Changing a nanobody against a DUF1292 domain-containing protein

The target is a DUF1292 domain-containing protein from Eubacteriales, or possibly one domain of it: MLEIKTSSGFEIEINEQVLDNMELIDALSELEDNEFAISKVTLLVLGKEGKKRLYDHLRREDGTVPVQKVADEIGEIFTSQTGEAGKN

The starting nanobody, numbered sequentially rather than by an antibody scheme, is: QVQLQESGGGLVQAGGSLRLSCAASGTIDGIVFMGWYRQAPGKERELVAGILAGGYIVYADSVKSRFTISRDNAKNTVYLQMNSLKPEDTAVYYCAATYLKGGARSYWGQGTQVTVSS

Here is the predicted structure of the unmutated complex.
């Protein structure tokens, strides 16, 4: 399990085995052509509960969740997996 | 902007080897995945091998044990060593990068032909 804290303060534990998943790689390849693929990537990396927690963390006062912020958090989770999870 | 420069394709006899290279340049700090896809005539593009930013490596089942992907972080270059090549490996090979910062983007190389004659 990796413990990750992003620069926005979102914290989560991730099972490293979720990254060894061809469906995740397929979803990443679809991002250019399918704006909804980020939702699938988020589910595959964080699971249902983690996705909900991330959306709640990023939710605006009007109740919407910004797509670009979700993408940024997921990108940060991928790039911070060298054992430095939780640092800014 | 990310630019991908591919090299290394060509014609080879069955059983032979080729090494593909893909150098990434530009704003590369958001790249979360780099890999190789291939597309044979009349077939869908398929993943061959890839590396996630954290270092996890994935392979298509059809190329496991024959192909090896590696990364030189100093050069931001990904390599695909293709050994024991078969005629069914004949395809256009594309380097791709997934970028995930300030939005999601895919970047693709121009493709390089690999032809394996029997």
């Amino acid at each position: 399990m990796l413990e990750i804290k992003t620069s926005s303060g979102f914290e989560i534990e991730i099972n490293e085995q979720v990254l060894d998943n061809m469906e995740l790689i397929d979803a990443l390849s679809e991002l250019e052509d399918n704006e909804f693929a980020i939702s699938k990537v988020t589910l595959l990396v964080l699971g249902k509960e983690g996705k909900k927690r991330l959306y709640d963390h990023l939710r605006r006062e009007d109740g919407t969740v910004p797509v670009q912020k979700v993408a940024d958090e997921i990108g940060e989770i991928f790039t911070s997996q060298t054992g430095e999870a939780g640092k800014n | 902007q990310v630019q991908l420069q591919e090299s290394g394709g060509g014609l080879v006899q069955a059983g032979g080897s080729l090494r593909l290279s893909c150098a990434a340049s530009g704003t590369i700090d958001g790249i979360v995945f780099m890999g190789w896809y291939r597309q044979a005539p009349g077939k869908e593009r398929e993943l061959v091998a890839g590396i996630l930013a954290g270092g996890y490596i994935v392979y298509a089942d059809s190329v496991k044990s024959r192909f090896t992907i590696s990364r030189d972080n100093a050069k931001n270059t990904v390599y695909l060593q293709m050994n024991s090549l078969k005629p069914e490996d004949t395809a256009v090979y594309y380097c791709a990068a997934t970028y995930l910062k300030g939005g999601a983007r895919s970047y693709w190389g121009q493709g390089t032909q690999v032809t394996v004659s029997s």

Every structure and outcome here comes from computational prediction, not from measurement.

With V32I, Y59F and L100V, the binder is predicted to hold the target less firmly than the starting design, which remains the incumbent. In that design, V32 in CDR1 rests against the target's G75 and F78, and L100 in CDR3 against the target's L31, A71, I74 and G75. The binder's Y59, in CDR2, has no lasting contact. The variant cannot be placed reliably on the target, and no one change can be singled out.

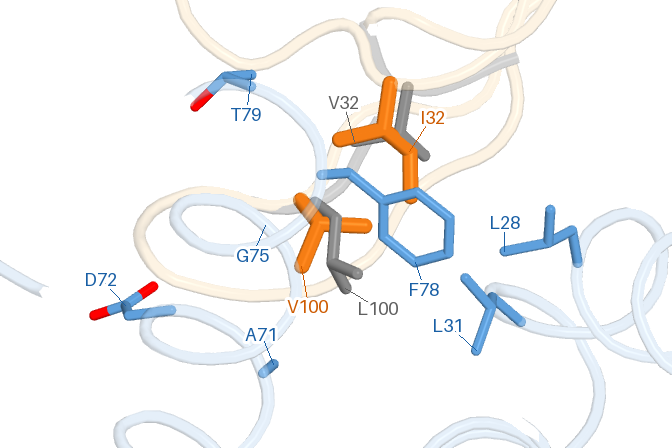
L100V and V32I near the target's L31, A71, G75 and F78, with old side chains in gray, new ones in orange and target residues in blue. The close-ups each come from a single predicted structure, whose polar contacts are dashed; the discussion ignores those that don't recur across predictions.

L100N likely makes the binder, relative to the incumbent, a much looser binder. Asparagine is close to leucine in size but polar, and the model finds no convincing placement for the variant. The target's L31, A71 and I74 offer no side-chain hydrogen bonds, so burying an amide among them is probably costly.

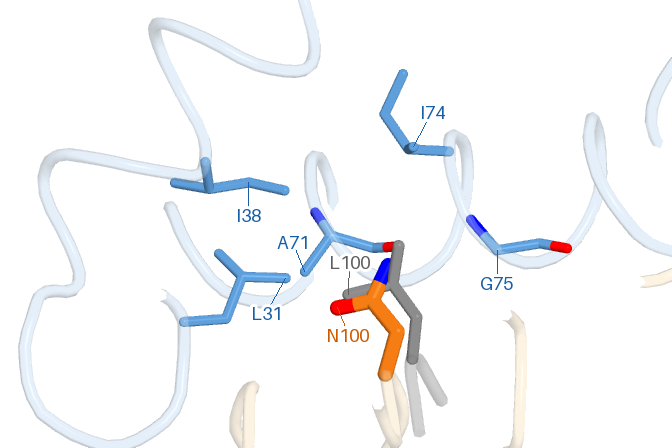
L100N beside the target's L31, I38, A71, I74 and G75.

Were the binder to take on V32H, the predicted result would be a loss of binding. The original valine lies over the target's G75, where the lack of a side chain lets a neighbor come close to the helix. Histidine is larger and more polar and may not fit there, though the modelled complex is too uncertain to show this.

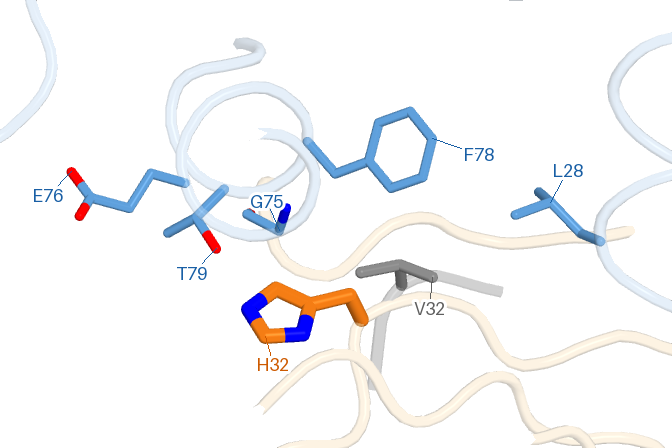
V32H near the target's G75, F78 and T79.

The sequence containing V32L, L100E and G102S is predicted to bind the target much more loosely, and its position on the target is unresolved. Glutamate brings a charge to the nonpolar patch that the binder's L100 covers. Serine replaces a CDR3 glycine whose backbone hydrogen-bonds to the target's D72. Either could hurt, as could the longer side chain at binder position 32.

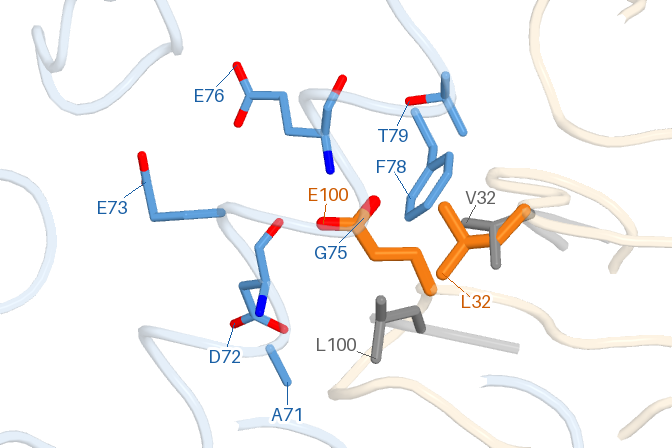
L100E and V32L, with the variant laid onto the earlier design's pose, near the target's A71, D72, G75 and F78.

The L100N, G102K and G103I variant probably binds the target far worse. It yields no trustworthy arrangement of the two chains. L100N is already very damaging alone, so this says little about replacing the two CDR3 glycines, of which G103 only grazes the target's Q68 and D72.

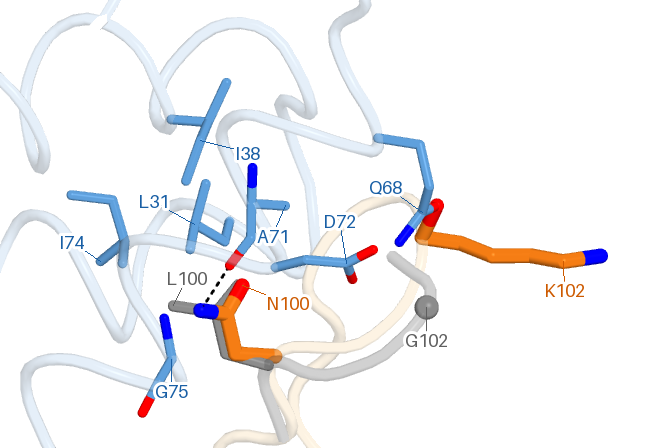
L100N and G102K near the target's L31, Q68, D72 and I74.

With Y56F, the binder is expected to hold the target about as firmly, and the incumbent stays. In CDR2, tyrosine lies against the target's E16 and L19, while phenylalanine lies against L19 and D20. Both rings cover L19, which suggests that the hydroxyl adds little.

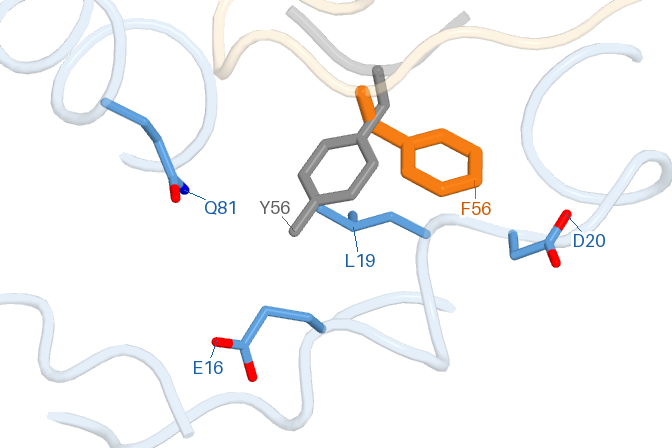
Y56F beside the target's E16, L19 and D20.

G103Q likely makes the binder neither tighter nor looser, so it is not kept. The glycine skims the target's Q68 and D72, and the glutamine merely skims A71. Elsewhere, the binder's Y37 gains a hydrogen bond to the target's S29, its T98 gains one to the backbone of target L28, and its L100 reaches target F78. New contacts in a model need not add up to stronger predicted binding.

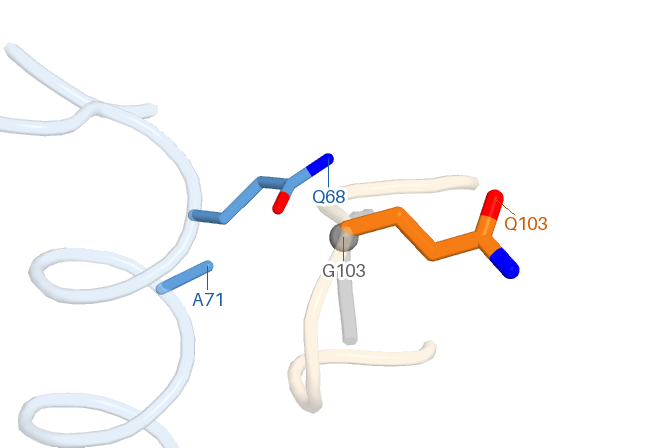
G103Q near the target's Q68 and A71.

Were the binder to take on V32L alone, the result would be a large predicted loss of binding, with no dependable docking arrangement. Leucine is nonpolar like valine, but longer and branched farther from the backbone. Together with the histidine result, this suggests that the spot against the target's G75 and F78 is selective for size and shape.

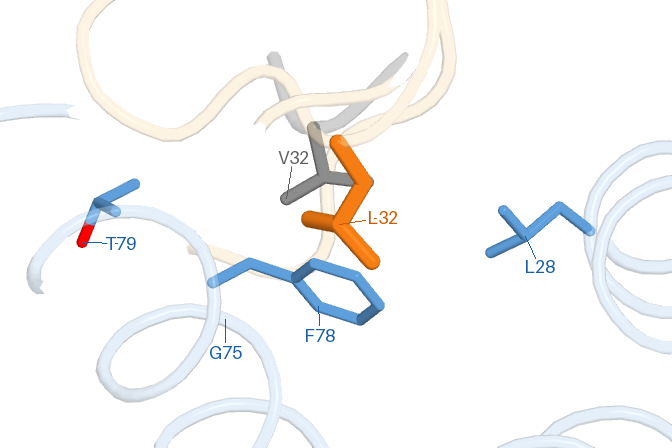
V32L near the target's L28, G75, F78 and T79.

The sequence containing F33I, Y59W and G102D binds the target more loosely in the prediction. It removes the CDR1 ring that rests on the target's I25, enlarges a residue with no stable contact, and puts an acid where the binder's backbone meets the target's acidic D72. Lost packing and repulsion are both plausible, but the model settles on no clear complex and the changes are not separated.

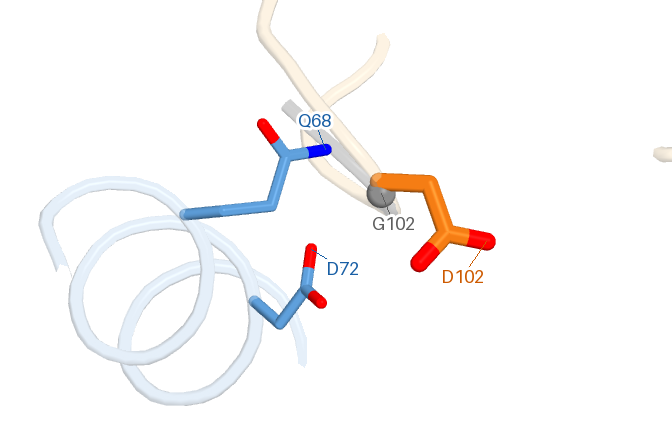
G102D near the target's Q68 and D72.

The L52V, G102R and G103T variant probably binds the target worse. The incumbent's L52, in CDR2, sits among the target's L19, I25 and F78, and the shorter valine may leave a gap. Replacing both glycines may also restrict how CDR3 bends. These remain guesses, because the variant's placement is uncertain.

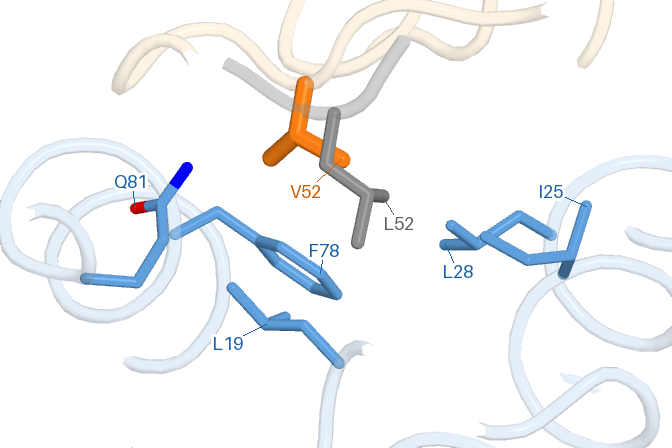
L52V among the target's L19, I25, L28 and F78.

With S106Y, the binder is predicted to hold the target more firmly, and this variant becomes the incumbent. The CDR3 serine touches only the target's E32, whereas tyrosine lies against both S29 and E32. The binder's W108 now also meets target E32, and the backbone of its G103 hydrogen-bonds to target D72. The broad ring probably helps by covering helix surface that serine cannot reach.

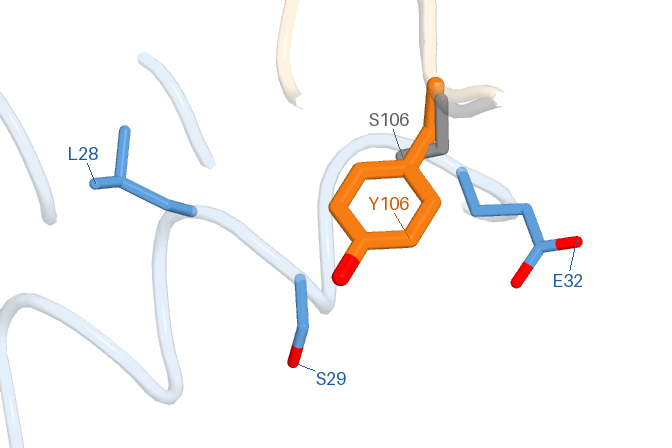
S106Y beside the target's L28, S29 and E32.

F33R likely makes the binder much looser than the incumbent. Arginine still touches the target's I25, as phenylalanine does, but the hydrogen bond from the binder's G103 to the target's D72 disappears. A flexible, charged side chain is presumably a poor substitute for a ring on this nonpolar surface, even when the contact survives.

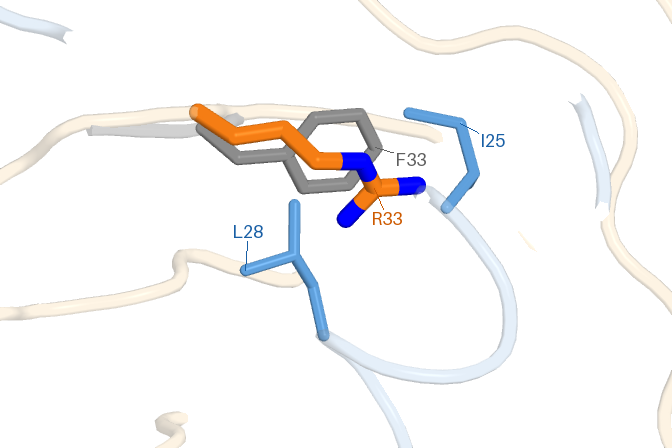
F33R beside the target's I25 and L28.

Were the binder to take on L52Y, G54N and A104S, the predicted result would be an improvement in binding, and all three are carried into the new incumbent. The binder's Y52 keeps leucine's contacts with the target's L19 and F78, trades I25 for L24, and hydrogen-bonds to the backbone of L19. Where the binder's G54 only brushes the target, N54 forms a backbone-to-backbone hydrogen bond with target F78. In CDR3, S104 touches the target's L31 just as alanine does.

Elsewhere, the binder's Y56 gains packing on target E16 but loses a hydrogen bond to target D20. The binder's G103 loses its bond to target D72, and its W108 no longer packs against target E32. The new CDR2 hydrogen bonds are a plausible source of the gain, but no single change can be credited.

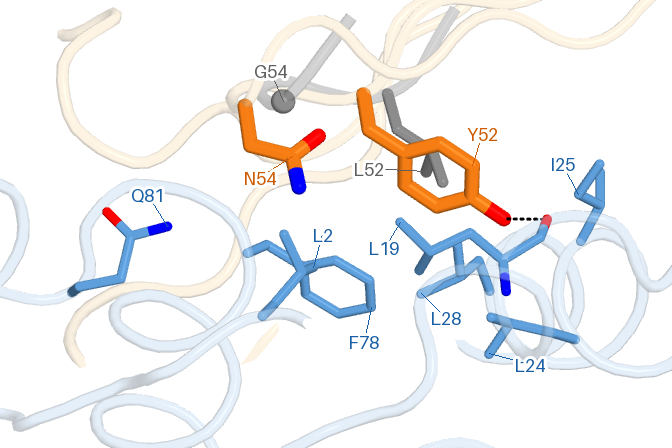
L52Y and G54N near the target's L19, L24, I25 and F78.

The sequence containing D29N, Y56D and T98S is expected to bind the target more loosely. Binder position 29, in CDR1, makes no regular contact either way, and position 98, in CDR3, touches the target's L28 as threonine or serine. The clearest difference is at binder position 56, where a ring lying on the target's E16, L19 and D20 gives way to an aspartate that still touches L19 but sits close to the like-charged E16. Repulsion is a reasonable suspect, though it is not tested alone.

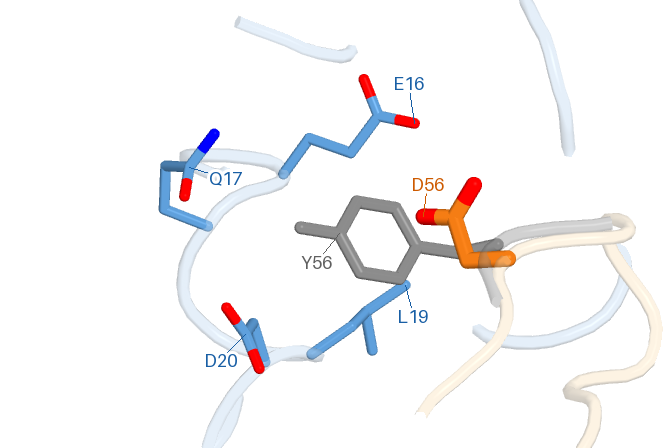
Y56D near the target's E16, L19 and D20.

The V58F variant probably binds the target about equally, and is not kept. Valine in CDR2 touches the target's I25, and phenylalanine extends this to D20 and M22. The binder's G103 regains its hydrogen bond to target D72, but its N54 loses the backbone bond to target F78. The gains and the loss may simply cancel.

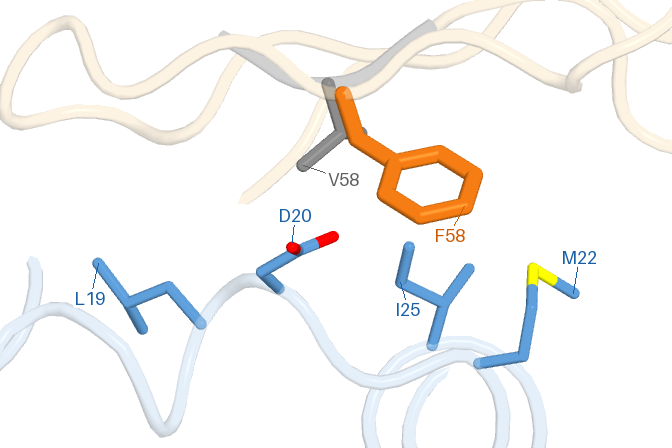
V58F beside the target's D20, M22 and I25.

With K101T, G103Q and Y106T, the binder is predicted to hold the target far less firmly. Binder positions 101 and 103 are marginal to the interface before and after. The binder's Y106, however, spans the target's L28, S29 and E32, while threonine packs only against S29 and hydrogen-bonds to the backbone of L28. The binder also loses the V32 contact with target G75, the G102 bond to target D72 and the W108 bond to target E32. Losing the ring is a likely contributor, given the effect of S106Y, but the other changes may share the blame.

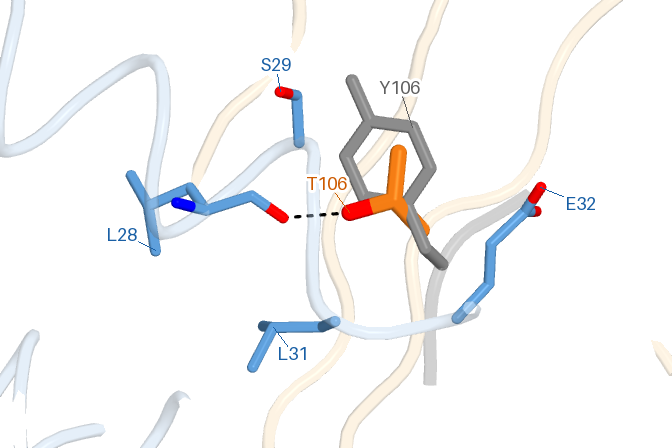
Y106T beside the target's L28, S29, L31 and E32.

T98A likely makes the binder much tighter, and this variant becomes the incumbent. Alanine touches the target's L28 just as threonine does, so the local contact does not explain the gain. Nearby, the binder's S104 now reaches target E35 and its Y106 reaches target L31, while its V58 leaves target I25. A small, nonpolar side chain may let CDR3 settle better against the helix. Serine is also small, but it is polar and appears only alongside other changes, so it is no clean test of size.

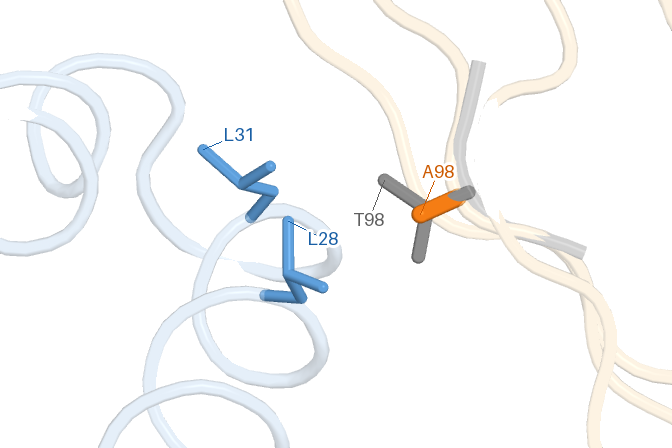
T98A near the target's L28 and L31.

Were the binder to take on N54Y, the result would be a large predicted loss of binding. In the incumbent, N54 hydrogen-bonds to the backbones of the target's F78 and S80 and rests against T79. Tyrosine instead packs against the target's L2, L19 and F78, with neither bond. The new nonpolar contact apparently cannot replace a compact polar residue fitted to the end of this helix.

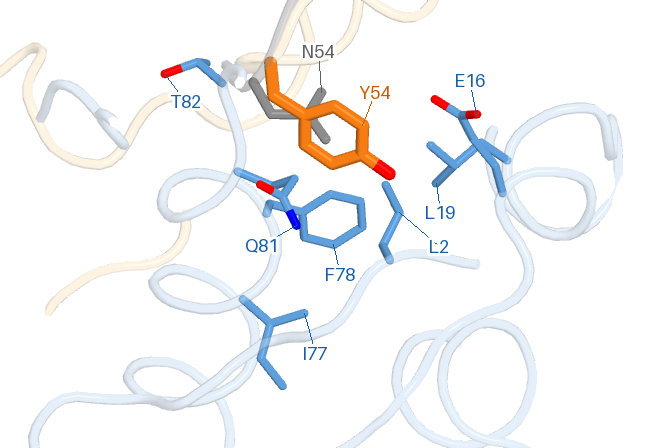
N54Y near the target's L2, L19 and F78.

The sequence containing Y56P binds the target more loosely in the prediction, so the incumbent stands. Proline keeps the contact with the target's L19 but gives up E16 and D20, while the binder's V58 returns to target I25. Proline covers less surface and constrains the backbone, and either could matter. Since phenylalanine is tolerated here, an aromatic ring seems to be the useful feature.

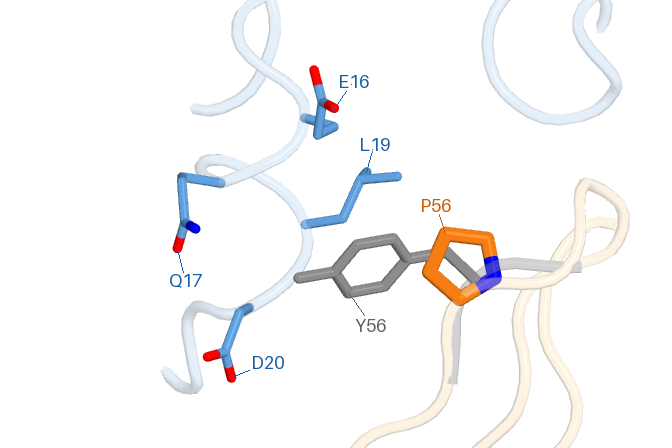
Y56P near the target's E16, L19 and D20.

The best design overall carries L52Y, G54N, T98A, A104S and S106Y. It is predicted to bind far better than the starting nanobody, and its interface is modelled with confidence. Its sequence is: QVQLQESGGGLVQAGGSLRLSCAASGTIDGIVFMGWYRQAPGKERELVAGIYANGYIVYADSVKSRFTISRDNAKNTVYLQMNSLKPEDTAVYYCAAAYLKGGSRYYWGQGTQVTVSS

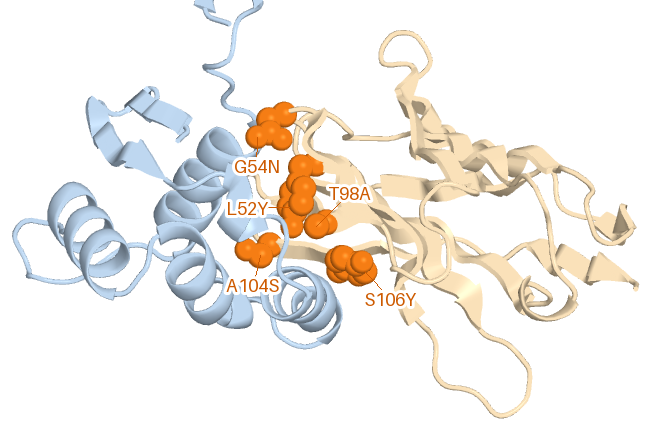
The whole final complex, with the target in pale blue, the binder in pale orange and the side chains that differ from the start as orange spheres.

Against this largely helical site, the predictions favor nonpolar side chains of the right size at the center. The binder's V32 fits against the target's G75 and F78, its F33 covers target I25 and L28, and its L100 lies against target I38, I74, G75 and F78. They also favor a small alanine at binder position 98, facing the target's L28, and a broad tyrosine at 106, across the target's L28, S29, L31 and E32.

In CDR2, the predictions favor Y52 and N54, introduced together, which hydrogen-bond to exposed target backbone at L19 and at F78 and S80, respectively. Binder position 56 does best with an aromatic ring over the target's L19. At the acidic edge, the final model pairs the binder's G102 backbone with target D72, its R105 with target E35 in a salt bridge, and its W108 with target E32, though none of these is tested alone.

The predictions argue against larger residues at binder position 32, arginine at 33, asparagine at 100, tyrosine at 54 and proline at 56. Less certainly, they argue against placing acids beside the target's E16 or D72. Extra bulk in the form of V58F or G103Q is tolerated but brings no predicted gain.